# Mutating a nanobody against a putative Se/S carrier protein-like domain

A leucine on a β-strand lay at the heart of the target site, between a charged helix face and a hydrophobic patch of valine, proline and another leucine. The target was a putative Se/S carrier protein-like domain-containing protein from Actinomycetota, and the binder was a 116-residue nanobody. All structures and binding outcomes were computed, and none was measured.

Target sequence: MLGEAGGPTLGVIVFHTTSAAIKADKVLRQTSFATKLVPTPRHLSSDCGLAIRFNWIDKDGVAATLAAQSVEISAIHPLAPKR

Starting nanobody: EVQLQASGGGLVQAGGSLRLSCAASRSSSSFFEQGWYRQAPGKQRELVASIFFIGYTYYPDSVKGRFAISRDNAENTVYLQMNSLKPEDTAVYYCNTEDFFGNDFWGQGTQVTVSS

The two are predicted to dock like this:
Amino acid sequence: MLGEAGGPTLGVIVFHTTSAAIKADKVLRQTSFATKLVPTPRHLSSDCGLAIRFNWIDKDGVAATLAAQSVEISAIHPLAPKR
Amino acid sequence: EVQLQASGGGLVQAGGSLRLSCAASRSSSSFFEQGWYRQAPGKQRELVASIFFIGYTYYPDSVKGRFAISRDNAENTVYLQMNSLKPEDTAVYYCNTEDFFGNDFWGQGTQVTVSS
Repeated sequence: MLGEAGGPTLGVIVFHTTSAAIKADKVLRQTSFATKLVPTPRHLSSDCGLAIRFNWIDKDGVAATLAAQSVEISAIHPLAPKR
Repeated sequence: EVQLQASGGGLVQAGGSLRLSCAASRSSSSFFEQGWYRQAPGKQRELVASIFFIGYTYYPDSVKGRFAISRDNAENTVYLQMNSLKPEDTAVYYCNTEDFFGNDFWGQGTQVTVSS
């Protein structure tokens, strides 16, 4: 049994609005989490949206931080390695 | 392929100002994010300013209120206005751009030296 090969190292947060995404970016940049505002991944929505990419190991901390600041998110998705 | 040409570095006294320019070989409408990074000897490269295609700008606390990023889409050029410069701002400054597909492009560095 091979176990954990191919597990996610990155995740992405998608939002309902650009203002929510920007608020999230400002909030998360005040933390030590490595996060980045990126175009929403193509497989999750149109190429024109805003999303936040983060290290998967930080998922619970990132989610808790946004909830504490009342930032509304649409979803959190893992980003699998391309292969 | 995107080519970025950074310029405007130099020697300036503490408290002074300097403006960096970054000209792109491709239209600014193709970029998701444009920004400036700096690297001092022995330190990691760090972000100092970003501007996103929607006009949102971001600055770390170390430069907030002193640095301003702006963009001239007609000339495909991004500027970094640096005011109230400190010796701690001494570094090689790099411009960077990211397209909508996650590809990063980097310019050559321009030296900024702030004397006390």

Numbering runs sequentially along each chain and follows no antibody scheme. Every mutation was in the nanobody, and each trial was built on and compared with the current lead, initially the starting design. Mutations were discarded unless described as carried forward.

## Trial 1: Position 52

The variant with leucine in place of Phe52 behaved as a compromised binder in the prediction. This CDR2 side chain moved from target Leu37 to target Leu50, and binder Tyr56 stopped packing against target Asp25. The aromatic ring probably both covered Leu37 and supported its neighbor.

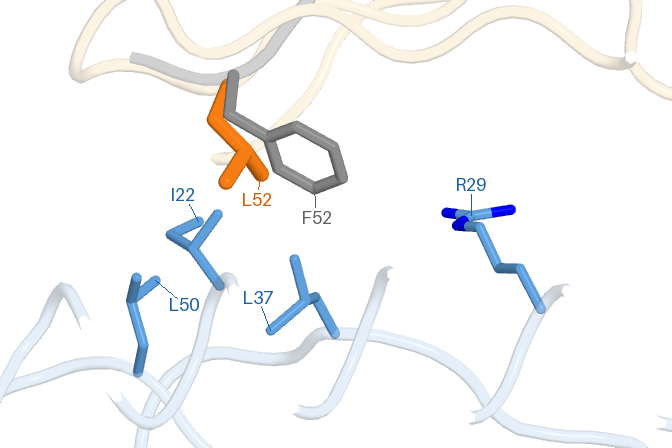
Leucine (orange) in place of Phe52 (gray), with target Ile22, Arg29, Leu37 and Leu50 (blue). Throughout, dashed lines are the polar contacts of just the one model drawn; a bond that most other predictions lack is treated as absent in the text.

## Trial 2: Positions 32, 56 and 100

Lysine in place of Phe32, isoleucine in place of Tyr56 and glycine in place of Phe100 were evaluated together, and the computed call was strongly unfavorable. No reliable complex emerged. In CDR1, Phe32 had covered target Leu37, Val38, Pro39 and Leu50. Tyr56 had reached the target helix, and Phe100 in CDR3 had rested on Pro39. Losing these rings plausibly removed much of the hydrophobic interface.

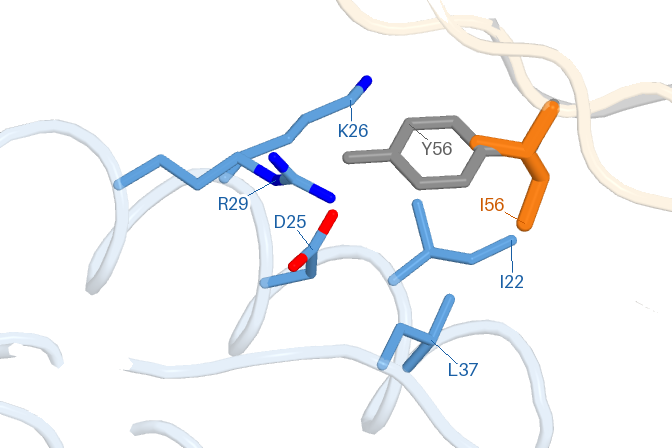
Isoleucine in place of Tyr56, overlaid on the earlier pose near target Ile22, Asp25 and Lys26.

## Trial 3: Position 56

The predicted verdict on histidine in place of Tyr56 was greatly reduced binding. This mutation alone left the model without a dependable pose. The tyrosine had lain against target Ile22, Asp25, Lys26 and Leu37 and hydrogen-bonded to Asp25. The shorter, more polar histidine probably could not provide both the packing and the reach.

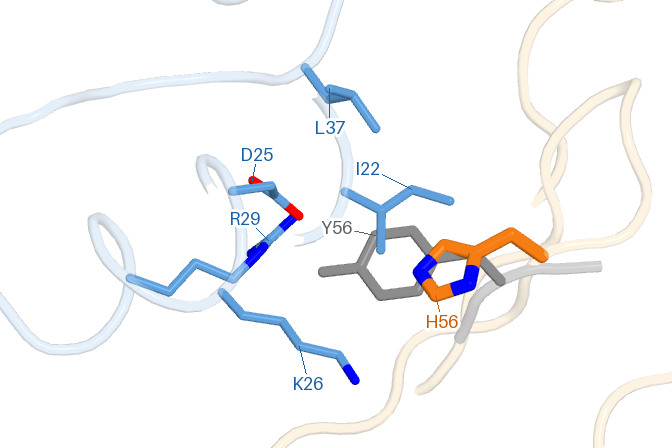
Histidine in place of Tyr56, beside target Ile22, Asp25, Lys26 and Leu37.

## Trial 4: Positions 32, 52 and 58

With asparagine in place of Phe32, valine in place of Phe52 and valine in place of Tyr58, the binder was expected to grip far more loosely. Asn32 traded broad packing for a hydrogen bond to the target Leu37 backbone. Val52 only grazed the target, while Val58 kept the tyrosine's contact with target Arg29.

The pose shifted, letting binder Glu33 pair with Arg29 and binder Phe53 reach target Leu37 and Val38. These gains apparently did not repay the lost aromatic surface.

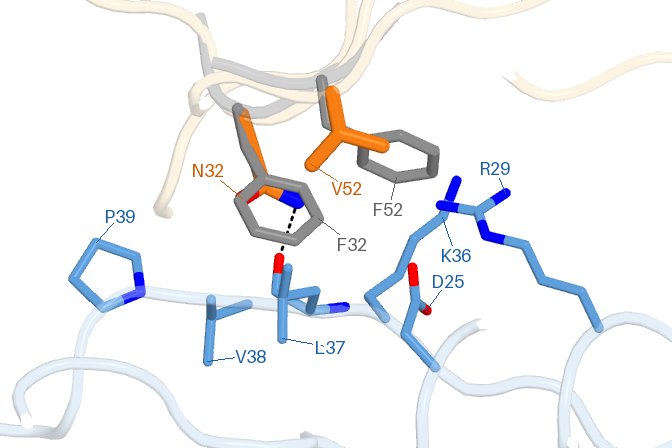
Asparagine in place of Phe32 and valine in place of Phe52, with the old binder overlaid on the new pose near target Leu37.

## Trial 5: Positions 54, 58 and 99

The variant with leucine in place of Ile54, leucine in place of Tyr58 and glycine in place of Asp99 was modelled as severely compromised. Its placement was uncertain. Ile54 and Asp99 had made only glancing contacts, so lost packing on target Arg29 or a more flexible CDR3 may have been responsible.

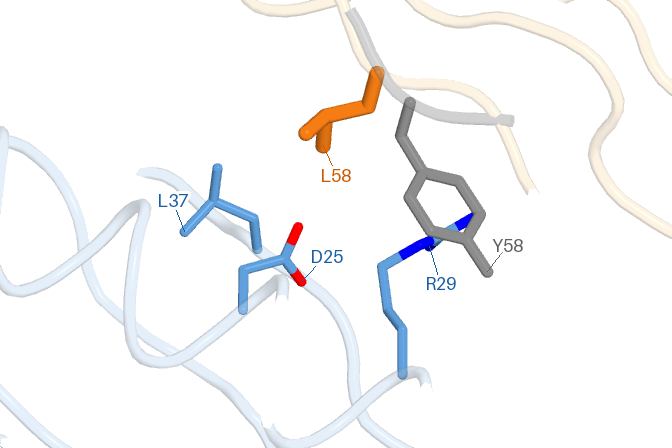
Leucine in place of Tyr58, near target Asp25, Arg29 and Leu37.

## Trial 6: Positions 53, 56 and 58

For tyrosine in place of Phe53, isoleucine in place of Tyr56 and leucine in place of Tyr58, the computed call was very unfavorable. No trustworthy pose was found. Phe53 had contacted target Leu50, and its replacement kept a ring. Removing both helix-facing tyrosines was the likelier cause, consistent with trial 3.

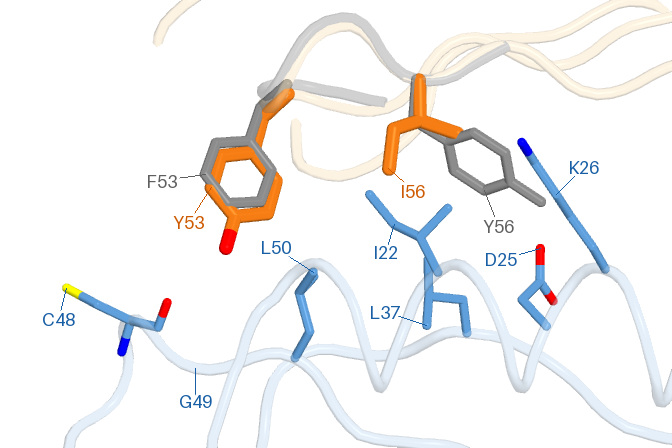
Isoleucine in place of Tyr56 and tyrosine in place of Phe53, overlaid on the earlier pose near target Asp25 and Leu50.

## Trial 7: Positions 33, 58 and 99

The modelled verdict on aspartate in place of Glu33, glutamate in place of Tyr58 and serine in place of Asp99 was sharply reduced binding. The complex could not be placed reliably. Aspartate may have been too short to keep Glu33's salt bridge to target Lys36. Glutamate could in principle have paired with target Arg29, but it gave up the ring that had packed there.

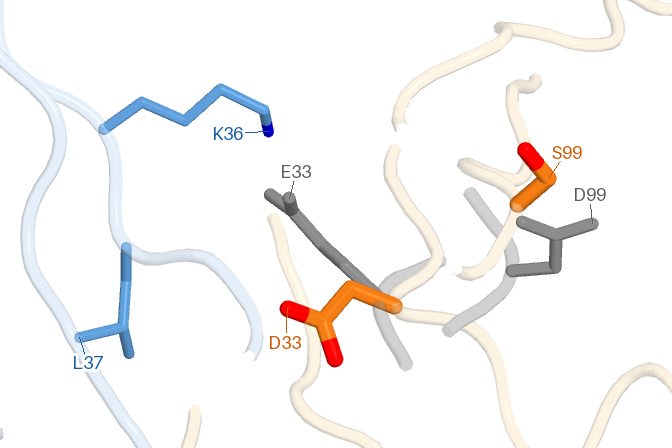
Aspartate in place of Glu33 and serine in place of Asp99, overlaid on the earlier pose with target Lys36 and Leu37.

## Trial 8: Positions 52, 58 and 99

Given leucine in place of Phe52, methionine in place of Tyr58 and asparagine in place of Asp99, the binder was predicted to hold much more loosely. Packing on target Leu37 and Arg29 faded to light contact at positions 52 and 58, while Asn99 brushed target Pro39 as before. Binder Tyr56 again lost its packing on target Asp25. The drop exceeded that of trial 1, suggesting an added cost at position 58 or 99.

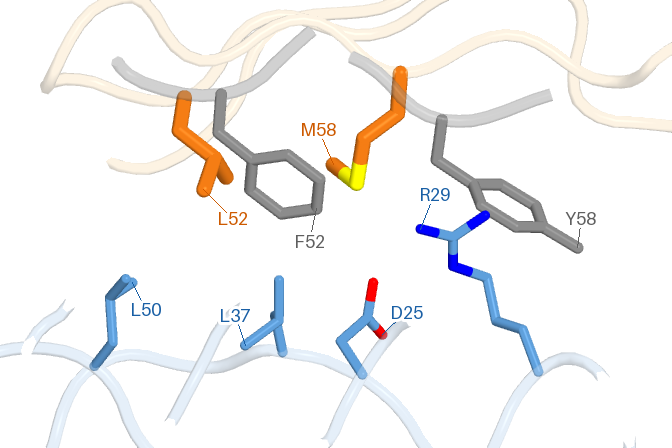
Leucine in place of Phe52 and methionine in place of Tyr58, near target Arg29, Leu37 and Leu50.

## Trial 9: Positions 32, 33 and 100

The variant with tyrosine in place of Phe32, glutamine in place of Glu33 and tyrosine in place of Phe100 behaved computationally as a far poorer binder. It had no credible pose. The mutations added hydroxyls at the hydrophobic patch around target Pro39 and removed a charge opposite target Lys36, and either could have been costly.

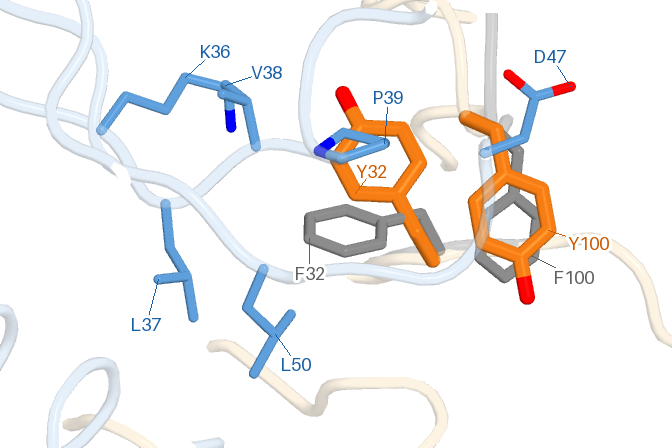
Tyrosines in place of Phe32 and Phe100, overlaid on the earlier pose near target Val38, Pro39 and Leu50.

## Trial 10: Positions 32, 56 and 58

Valine in place of Phe32, alanine in place of Tyr56 and leucine in place of Tyr58 drew an unfavorable computed call. The nanobody docked differently, with Val32 against target Lys36 and Val38. Ala56 and Leu58 made no lasting contact, suggesting that these smaller side chains could not hold the target helix.

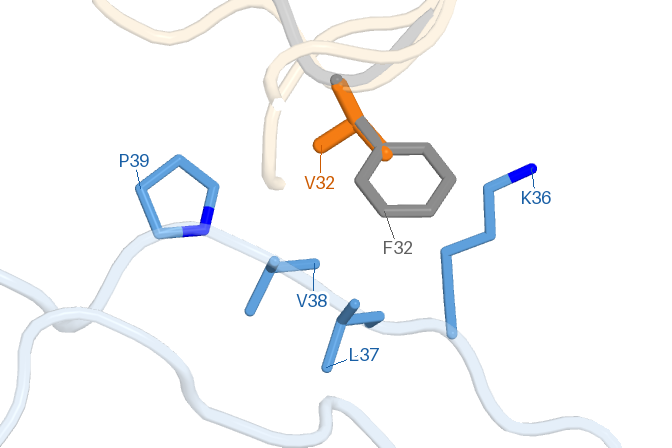
Valine in place of Phe32, with the old binder overlaid on the new pose near target Lys36 and Val38.

## Trial 11: Positions 54, 99 and 100

The predicted verdict on methionine in place of Ile54, alanine in place of Asp99 and serine in place of Phe100 was much weaker binding. No convincing complex formed. Of the original residues, only Phe100 had packed firmly, and a small polar serine would probably leave target Pro39 uncovered.

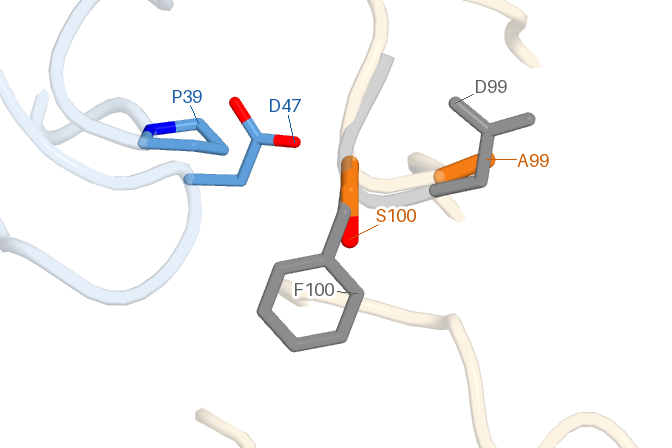
Serine in place of Phe100 and alanine in place of Asp99, overlaid on the earlier pose near target Pro39 and Asp47.

## Trial 12: Positions 32, 33 and 100

With aspartate in place of Phe32, aspartate in place of Glu33 and leucine in place of Phe100, a far looser grip was expected. The binding mode was unresolved. A carboxylate at position 32 would face nonpolar target residues, a likely penalty on top of shorter side chains opposite target Lys36 and Pro39.

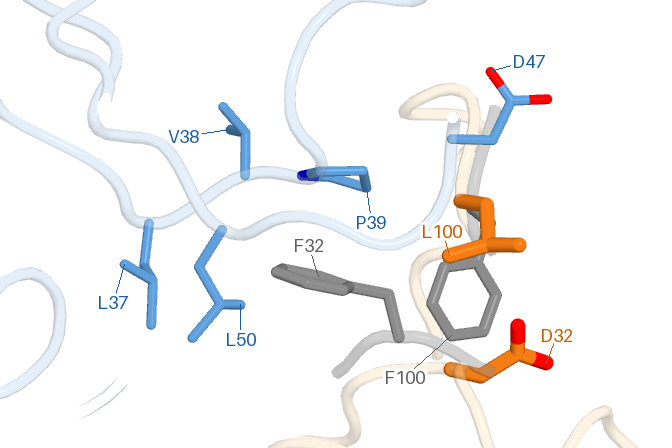
Aspartate in place of Phe32 and leucine in place of Phe100, overlaid on the earlier pose near target Leu37, Pro39 and Leu50.

## Trial 13: Position 102

The variant with glutamate in place of Gly102 behaved as an improved binder in the prediction. This CDR3 glycine had made no stable contact. Glutamate packed against target Val38 and formed a salt bridge with target Arg53, apparently extending the interface without sacrificing a ring. The mutation was carried forward in the current lead.

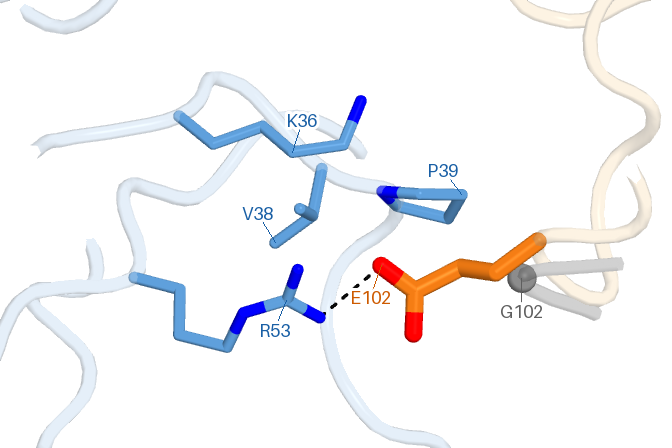
Glutamate in place of Gly102, beside target Val38 and Arg53.

## Trial 14: Positions 32, 53 and 100

For isoleucine in place of Phe32, tryptophan in place of Phe53 and leucine in place of Phe100, the computed call was strongly unfavorable. In a different pose, Ile32 lost target Leu37 and Leu50, while Trp53 spread from Leu50 onto target Val38 and Pro39. Leu100 moved to target Val38, Pro41 and Leu79, with a backbone hydrogen bond to target Arg53. The new contacts evidently did not make up for the original fit.

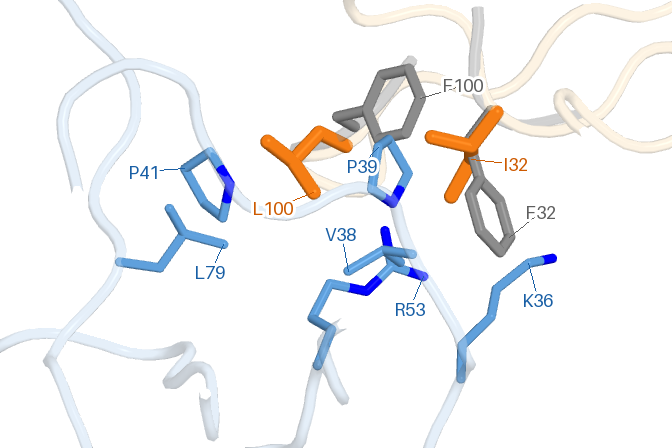
Isoleucine in place of Phe32 and leucine in place of Phe100, with the old binder overlaid on the new pose near target Val38, Pro39 and Arg53.

## Trial 15: Positions 32, 52 and 56

The modelled verdict on tyrosine in place of Phe32, valine in place of Phe52 and histidine in place of Tyr56 was greatly reduced binding. The pose was unreliable. All three original rings had contacted target Leu37, but His56 alone had been similarly disruptive, so the other mutations could not be judged.

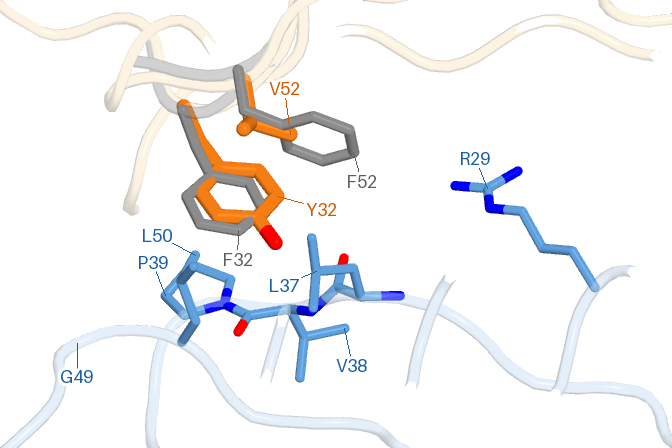
Tyrosine in place of Phe32 and valine in place of Phe52, overlaid on the earlier pose near target Arg29, Leu37 and Leu50.

## Trial 16: Positions 28, 52 and 53

With valine in place of Ser28, tyrosine in place of Phe52 and tyrosine in place of Phe53, the binder was predicted to grip more tightly than the current lead. Tyr52 kept the packing on target Leu37 and added a hydrogen bond to target Arg29. Tyr53 stayed on target Leu50, and position 28 in CDR1 still made no persistent contact. The new hydrogen bond was a plausible contributor, though no variant isolated it. All three mutations were carried forward.

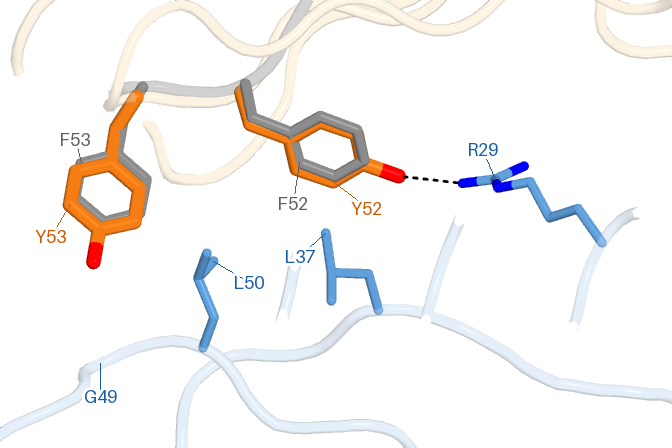
Tyrosines in place of Phe52 and Phe53, near target Arg29, Leu37 and Leu50.

## Trial 17: Position 34

The variant with isoleucine in place of Gln34 was modelled as roughly equivalent to the current lead. Neither side chain at this CDR1 position engaged the target consistently, and the mutation was not kept.

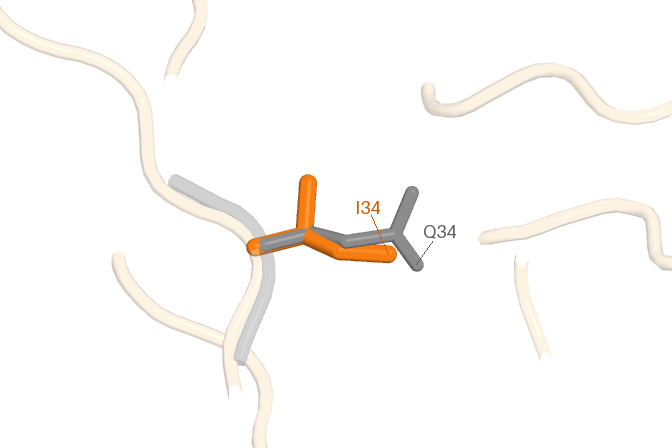
Isoleucine in place of Gln34, with no target residue close enough to be drawn.

## Final design

The best design came from trial 16 and carried Val28, Tyr52, Tyr53 and Glu102. It was predicted to bind far better than the starting nanobody, with a confidently modelled interface. In that model, binder Ile54 also packed against target Ile22 and Leu50, and binder Phe101 against target Arg42.

Final nanobody: EVQLQASGGGLVQAGGSLRLSCAASRSVSSFFEQGWYRQAPGKQRELVASIYYIGYTYYPDSVKGRFAISRDNAENTVYLQMNSLKPEDTAVYYCNTEDFFENDFWGQGTQVTVSS

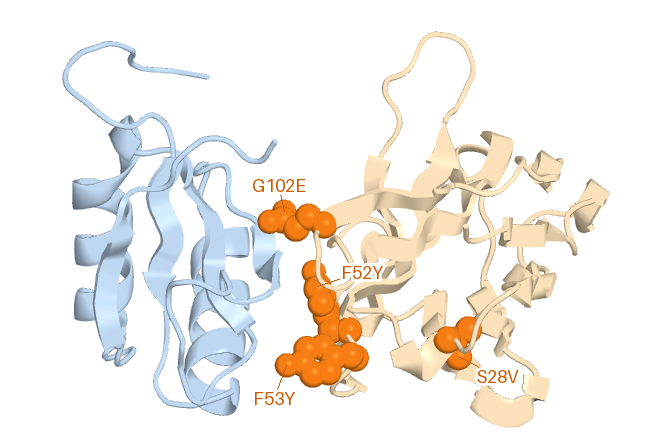
The final complex, with the target pale blue, the binder pale orange and the mutated side chains as orange spheres.

## What the predictions favor

The predictions favored an aromatic core on the binder. Phe32 and Phe100 covered the target's hydrophobic patch around Pro39, a ring at position 52 covered target Leu37, and phenylalanine or tyrosine at position 53 met target Leu50. Tyr56 and Tyr58 held the target helix. Single mutations supported the need for Tyr56 and the ring at 52, while the other preferences were inferred from combinations.

Around this core, the models favored polar partners for the target's basic residues: Glu102 for Arg53, Glu98 for Lys36 and, less certainly, the Tyr52 hydroxyl for Arg29. They argued against swapping interface rings for smaller or charged side chains. Every variant that altered binder Phe32, Glu33, Tyr56, Tyr58, Asp99 or Phe100 was predicted to bind worse, whereas both gains kept the rings and added a polar contact beside them.